User: The target is a histidine kinase from Halobacteriales, possibly a single domain of it: MNGTFESGGDDPAPVVEALRRRTNGPLYSVVRFDPDSFRILHVAGEAASRYPTESAMVEHFERIFAYVGIDFAEKTLFSDVLLPDAGTVRYMTTSLDSVKVVRIYEKSEGVFLGVDPEEAVPPLVDAVGEHLFEFRDR

The starting design is a 70-residue minibinder: GDLELIRKIEHVISQYEANIKRNERKVKKAEARGDASGKEMKAVLLAIIALAKYKIRGPEAMIENVKANM

In silico complex, binder last:
Amino acid sequence: MNGTFESGGDDPAPVVEALRRRTNGPLYSVVRFDPDSFRILHVAGEAASRYPTESAMVEHFERIFAYVGIDFAEKTLFSDVLLPDAGTVRYMTTSLDSVKVVRIYEKSEGVFLGVDPEEAVPPLVDAVGEHLFEFRDR
Amino acid sequence: GDLELIRKIEHVISQYEANIKRNERKVKKAEARGDASGKEMKAVLLAIIALAKYKIRGPEAMIENVKANM
Repeated sequence: MNGTFESGGDDPAPVVEALRRRTNGPLYSVVRFDPDSFRILHVAGEAASRYPTESAMVEHFERIFAYVGIDFAEKTLFSDVLLPDAGTVRYMTTSLDSVKVVRIYEKSEGVFLGVDPEEAVPPLVDAVGEHLFEFRDR
Repeated sequence: GDLELIRKIEHVISQYEANIKRNERKVKKAEARGDASGKEMKAVLLAIIALAKYKIRGPEAMIENVKANM
């Protein structure tokens, strides 16, 4: 198991607060990840209540990130081989009927957001860059 | 040129291989549980491994094509 749930640890409140200010609907989850592991920064109470235990919730995210880890190879293929002059992949969006998942990348890290399907994406990407990734200004 | 393209594709292949190895380790952990949850996790992980092994064929073919035209 390469995932953890952490509350109040690395001071995630600023990025979560910034995301709340930029969402009109629910902010279901905020999860930081890399190819080896993930760290849950926020899960809304109604989303968390779907699980009988915290362990069940972590196992669900483990299945998700086992798949999402393929993104690191695929984004590199896209930016370095398929579209070599367009820079790096910044984010990917998967919009389902009841949730919009935004996966935001910086170097070898990512942030996974669960938000309402109608949320505008670019302001959320900006918030993550400004409040979590260290080089957001230059 | 062709050598730099090969190096970029080799890097992509190595990232797929790393993903496969990580998920293979997770299969062993899921097997060690010995319960229904571990069986379900193992099945999901094996499907993801199979997908990554299938996807790596694209970059591998690209390298062969580049080398054949050098």

Where do they meet?

Reply: Two binder helices lie against a mostly helical stretch of the target, from Glu59 to Leu82, and also reach loop residues including Met1, Asn2, Pro35 and Asp36. All structures and binding changes here are computed by a structure prediction model, not measured.

User: Binder Val12 packs against target Thr76 and Leu77, and Met41 against target Glu59 and Arg63. What happens with Val12Leu plus Met41Arg?

Reply: The pair is computed to be strongly unfavorable, and the start remains the running best. No reliable bound arrangement emerges. Crowding at position 12 or repulsion from target Arg63 could be responsible.

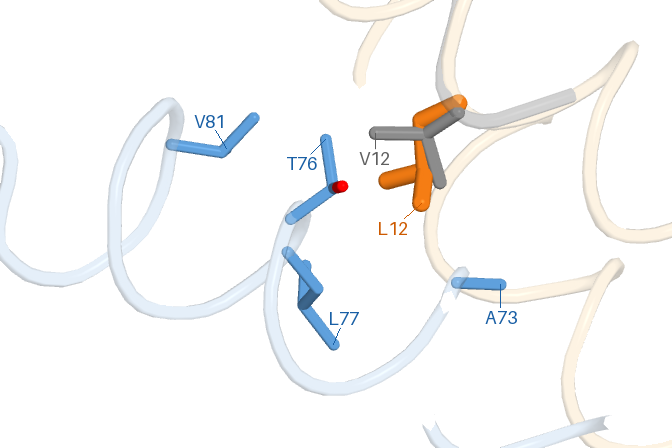
Val12Leu near target Thr76 and Leu77, with the old side chain gray, the new one orange and target residues blue. Only one of the repeated predictions is pictured each time, with dashes for its possible hydrogen bonds; the description keeps to bonds found in a majority of the models.

User: Binder Asn19 only grazes target Ala66, Gly69 and Ile70. What about Asn19His?

Reply: This is computed to be favorable and becomes the running best. Histidine packs against target Gly69 and Ile70 and hydrogen-bonds to the Ile70 backbone, while binder Tyr16 gains contact with Ile70. The ring probably fills space beside the glycine that asparagine leaves open.

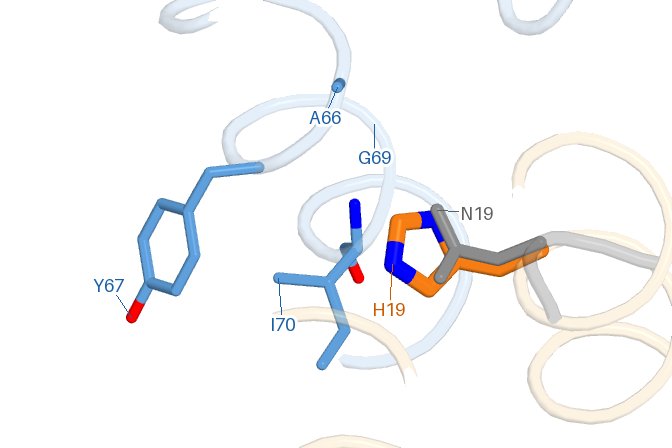
Asn19His near target Gly69 and Ile70.

User: Binder Lys8 rests on target Asp80. How does Lys8Glu fare?

Reply: The charge reversal is computed to be unfavorable and is dropped. Glutamate hardly reaches target Asp80 or Val81, plausibly because the two acids repel.

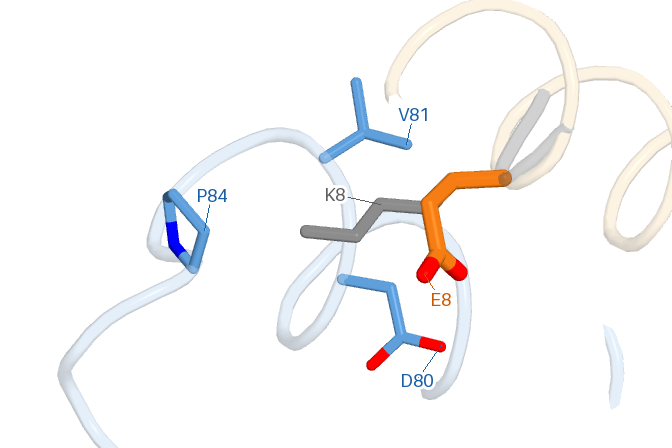
Lys8Glu near target Asp80 and Val81.

User: And Ala52Lys, where the binder's alanine just brushes target Ile70?

Reply: It is computed to be highly unfavorable, so alanine stays. The model cannot place the binder with confidence. A long, charged side chain may not fit beside this hydrophobic residue.

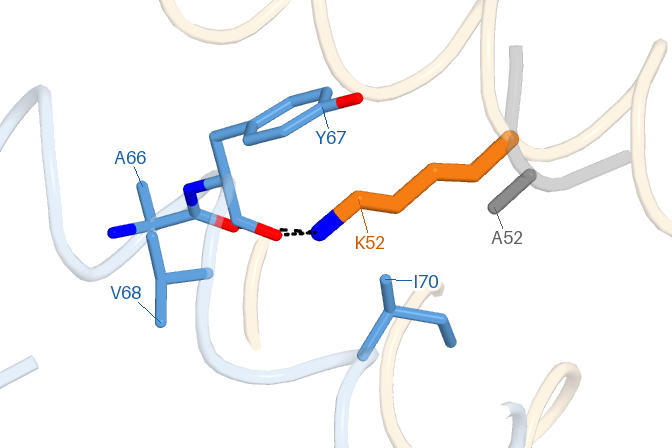
Ala52Lys near target Tyr67 and Ile70.

User: Binder Ile48 packs against target Ala66 and Tyr67. What does Ile48Glu do?

Reply: The substitution is rejected, with an effect computed to be very unfavorable. Glutamate keeps both neighbors, but binder His19 loses its hydrogen bond to the target Ile70 backbone. Burying a carboxylate against a largely nonpolar patch is probably costly.

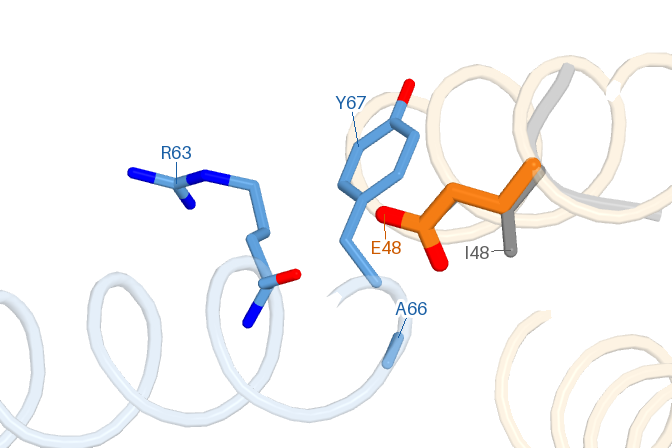
Ile48Glu near target Ala66 and Tyr67.

User: Binder Val44 leans on target Arg63. What about Val44Thr?

Reply: That is computed to be about neutral, and valine is retained. Threonine makes the same contact, likely because it has nearly the same branched shape.

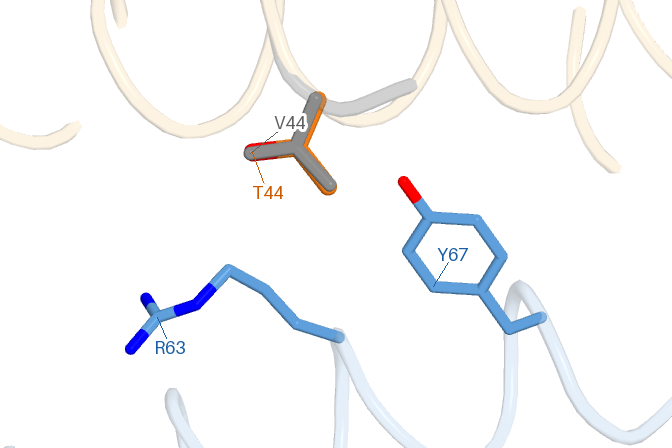
Val44Thr near target Arg63 and Tyr67.

User: Binder Tyr16 covers target Ile70, Ala73 and Glu74, hydrogen-bonding to Glu74, while His19 sits on target Gly69 and Ile70. What comes of Tyr16Leu with His19Leu?

Reply: Together they are computed to be strongly unfavorable, and neither is kept. Leu16 touches only target Ala73. Leu19 preserves the packing but cannot bond to the backbone, and binder Leu51 picks up target Ile70. Lost ring packing and hydrogen bonds may both matter.

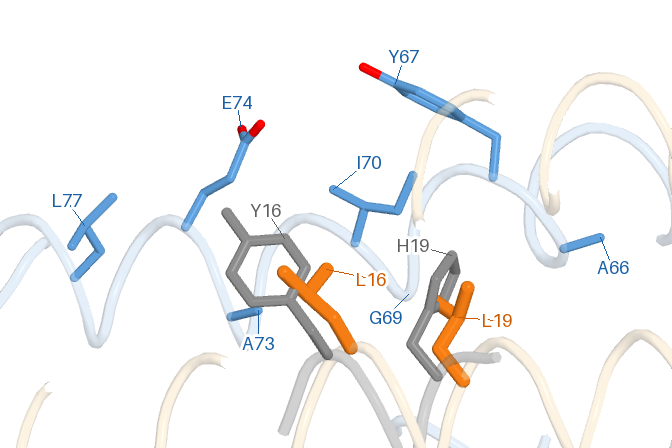
Tyr16Leu and His19Leu near target Gly69, Ile70, Ala73 and Glu74.

User: In the running best, binder Lys29 hydrogen-bonds to the backbone of target Met1. Does Lys29Arg matter?

Reply: The computed effect is negligible, so lysine stays. Arginine only skims target Met1 and Asn2, suggesting that the bond to this chain end contributes little.

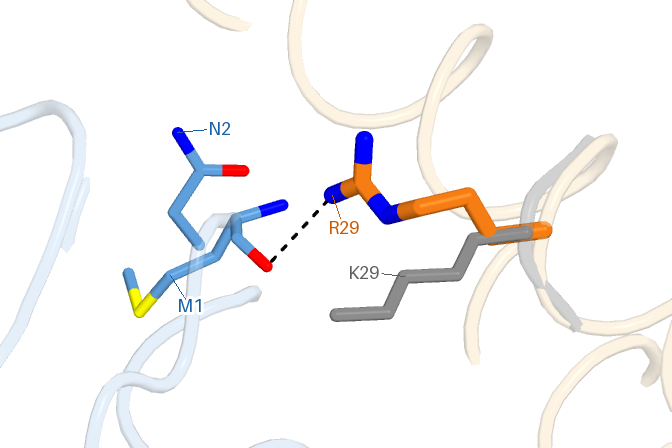
Lys29Arg near target Met1 and Asn2.

User: What about Val12Pro with Met62Val? Binder Val12 contacts target Thr76 and Leu77, and Met62 lightly touches target Val81.

Reply: This design is computed to be unfavorable and is set aside. Proline keeps both contacts, while Val62 has no consistent partner. Binder His11 gains target Thr76, and Lys8 loses target Asp80. Proline may distort the first helix, although its effect is not isolated.

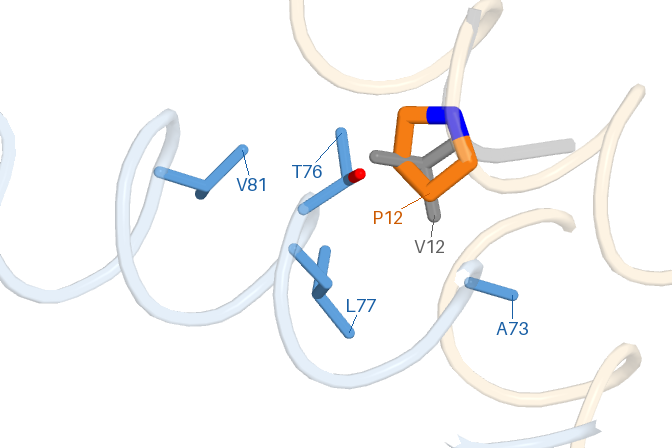
Val12Pro near target Thr76 and Leu77.

User: Binder Arg22 packs against target Pro35 and Asp36, bonding to the former's backbone and forming a salt bridge with the latter. Binder Ser37 hydrogen-bonds to target Glu59. How do Arg22Tyr and Ser37Val fare together?

Reply: They are computed to be very unfavorable and are discarded. Tyrosine shifts to target Asn2 and Asp36, bonding to the Asp36 backbone, and valine scarcely meets Glu59. Binder Met62 gains target Leu77, but His19 loses its backbone bond. Giving up polar pairings with both acids is a plausible cause.

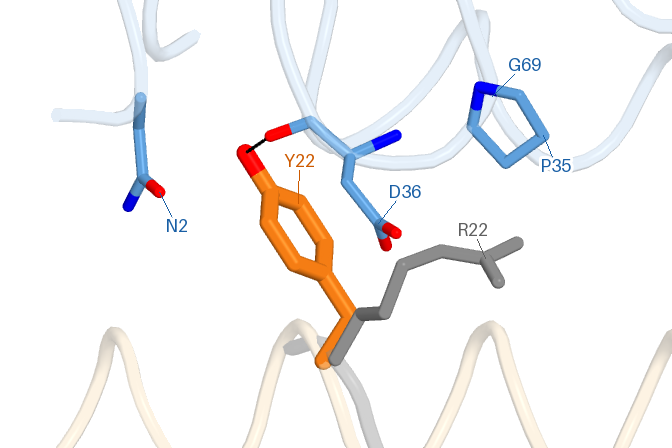
Arg22Tyr near target Asn2, Pro35 and Asp36.

User: Binder Lys55 touches target Ile70 and forms a salt bridge with Glu74. What if Lys55Tyr comes with Ser37Lys, replacing the serine bonded to target Glu59?

Reply: The combination is computed to be strongly unfavorable, leaving the running best unchanged. Tyrosine keeps the packing without the salt bridge, and Lys37 hardly contacts target Glu59 despite its opposite charge. Either loss could explain the result.

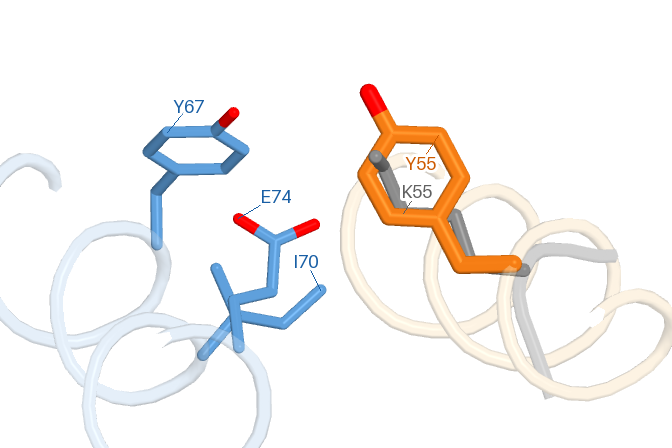
Lys55Tyr near target Ile70 and Glu74.

User: What does Tyr16Asn do alone, given that tyrosine's contacts with target Ile70, Ala73 and Glu74?

Reply: By itself it is computed to be highly unfavorable, so tyrosine stays. Asparagine merely brushes target Ile70 and Ala73. It seems too short to cover this surface or reach Glu74.

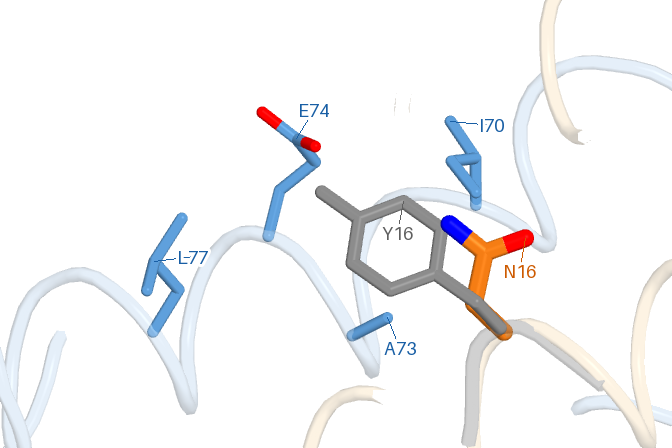
Tyr16Asn near target Ile70, Ala73 and Glu74.

User: Binder Gln15 packs against target Ala73 and Thr76 and hydrogen-bonds to Thr76. What about Gln15Leu?

Reply: Leucine is computed to be favorable and joins His19 in the running best. It keeps both neighbors without the hydrogen bond. Their methyl groups probably suit a nonpolar partner better than an amide.

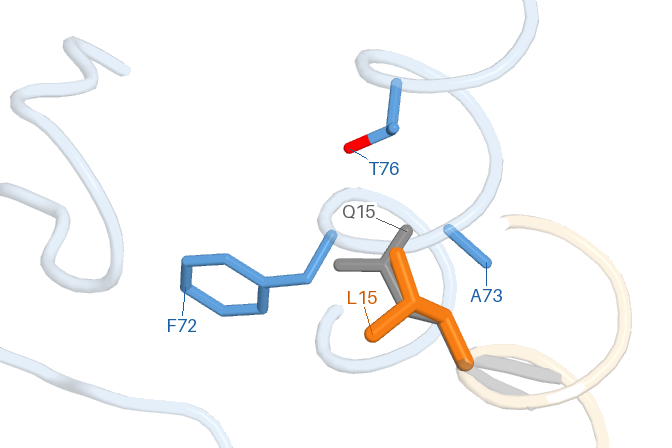
Gln15Leu near target Ala73 and Thr76.

User: Binder Leu51 rests on target Tyr67, and Lys55 pairs with target Glu74. How does Leu51Tyr plus Lys55Arg compare?

Reply: The pair is computed to be favorable, and both carry forward. Tyr51 spans target Tyr67 and Ile70, while Arg55 keeps the salt bridge and packs against Ile70. Fuller coverage of that isoleucine may help, but neither substitution can be credited alone.

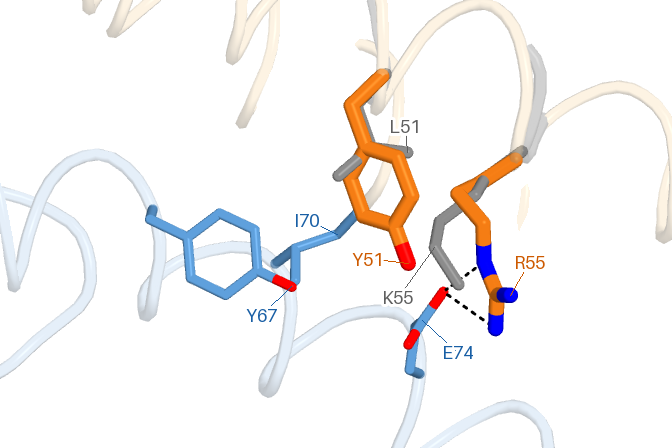
Leu51Tyr and Lys55Arg near target Tyr67, Ile70 and Glu74.

User: Binder Asn23 bonds to the backbone of target Ala66, and Tyr16 still lies over target Ile70, Ala73 and Glu74. What about Tyr16Met with Asn23Met?

Reply: These are computed to be unfavorable and are not adopted. Met16 keeps target Ile70 and Ala73, and Met23 touches target Met1 and Ala66, but both original hydrogen bonds disappear. Binder His19 shifts toward target Ala66, and both it and Arg55 lose their packing on Ile70. The lost bonds and looser coverage may share the blame.

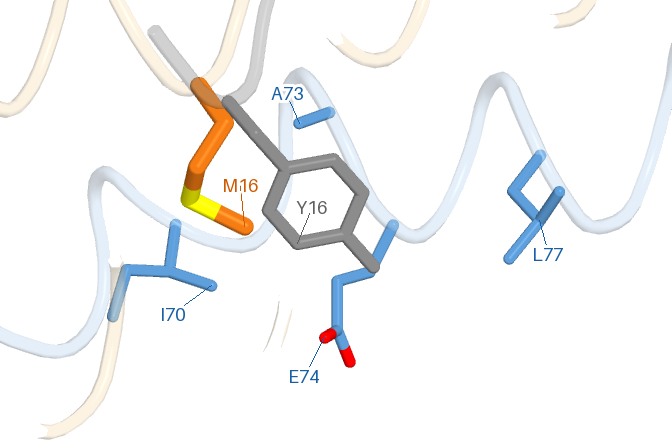
Tyr16Met near target Ile70, Ala73 and Glu74.

User: Binder Lys26 now grazes target Ala66, and Lys29 packs against target Met1. What do Lys26Val and Lys29Leu do?

Reply: Their joint effect is computed to be unfavorable, so both lysines remain. Neither replacement holds a stable target contact. Binder Arg22 regains a salt bridge to target Asp36, while Lys8 loses target Asp80. These contacts offer no clear explanation.

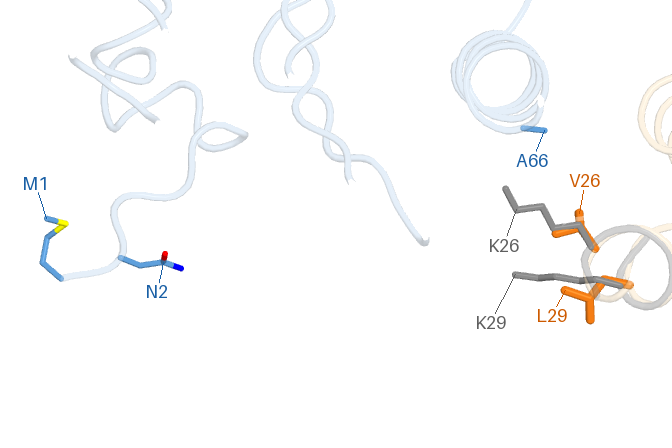
Lys26Val and Lys29Leu near target Met1, Asn2 and Ala66.

User: And Lys29Leu alone, replacing the lysine against target Met1?

Reply: It is computed to make essentially no difference and is not kept. Leucine only brushes target Met1. The previous setback therefore probably comes from Lys26Val or from the combination.

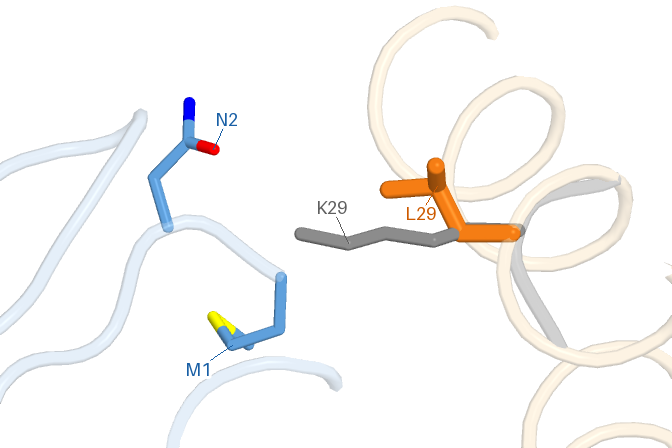
Lys29Leu near target Met1 and Asn2.

User: Binder His19 packs against target Gly69 and Ile70. What happens with His19Arg?

Reply: Arginine is computed to be strongly unfavorable, and histidine stays. Arg19 keeps those contacts and extends to target Pro35, bonding to its backbone, while binder Arg22 loses its hold there. Binder Tyr51 gains a hydrogen bond to target Glu74. The longer side chain appears to compete with Arg22.

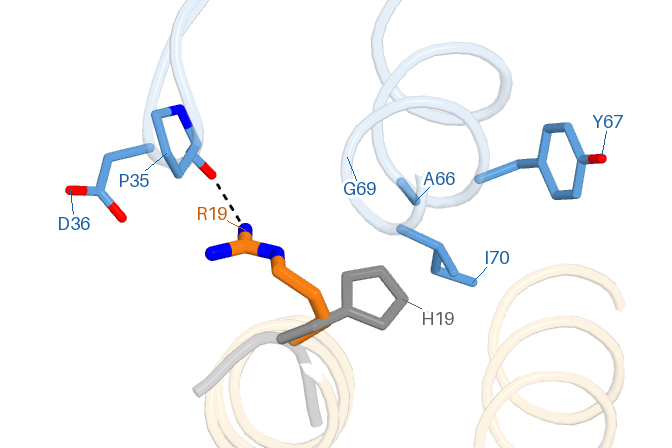
His19Arg near target Pro35, Gly69 and Ile70.

User: Binder Arg22 contacts target Pro35 and Asp36, and Val44 contacts target Arg63. What about Arg22Tyr with Val44Gln?

Reply: This design is computed to be very unfavorable and is dropped. Tyrosine leaves target Pro35 and bonds to the backbones of Met1, Asn2 and Asp36, while glutamine adds a hydrogen bond to target Arg63. New hydrogen bonds evidently do not guarantee better predicted binding. Both Arg22Tyr designs lose Pro35, which casts suspicion on that substitution without isolating it.

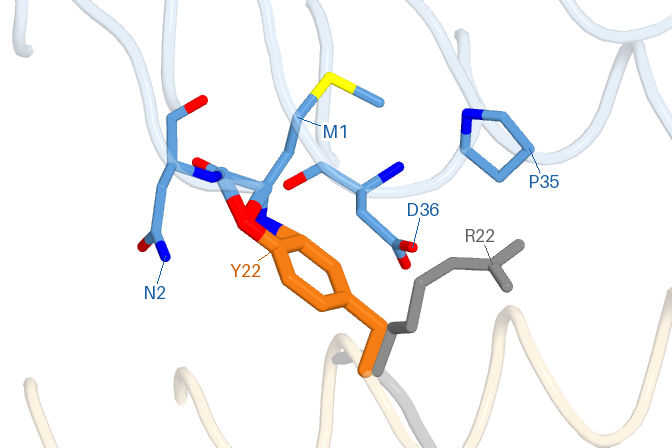
Arg22Tyr near target Met1, Asn2, Pro35 and Asp36.

User: Which design is best overall?

Reply: The one carrying Gln15Leu, Asn19His, Leu51Tyr and Lys55Arg. Together they are computed to be strongly favorable relative to the start, with a confidently modelled interface.

Its sequence is: GDLELIRKIEHVISLYEAHIKRNERKVKKAEARGDASGKEMKAVLLAIIAYAKYRIRGPEAMIENVKANM

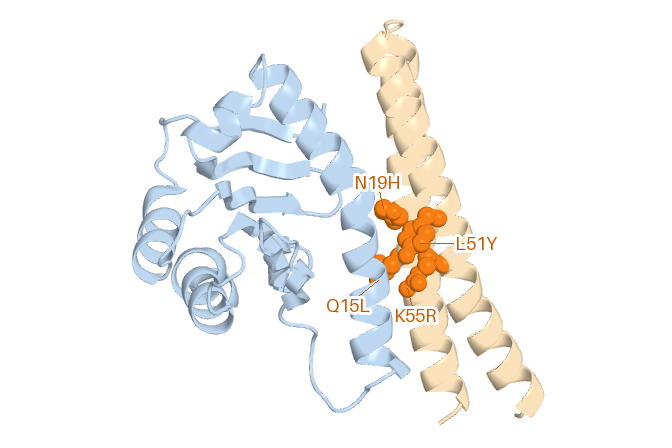
The final complex, with the target pale blue, the binder pale orange and side chains that differ from the start as orange spheres.

User: What does this target want from a binder?

Reply: The predictions favor close coverage of the target helix from Ala66 to Thr76, especially around Ile70. On the binder's first helix, that means nonpolar leucine at 15, tyrosine at 16 reaching target Glu74, and a compact histidine at 19. On the second, they favor hydrophobic isoleucine at 48, a small alanine at 52, and Tyr51 together with Arg55, whose positive charge pairs with target Glu74.

Around this center, they favor keeping binder Lys8 beside target Asp80. Binder Val12, Arg22, Asn23, Lys26, Ser37 and Met41 also seem worth preserving, though that evidence comes only from paired substitutions. Binder position 29 tolerates arginine or leucine, and 44 tolerates threonine.

The modelled results argue against glutamate at binder positions 8 and 48, lysine at 52, arginine at 19 and smaller replacements for Tyr16.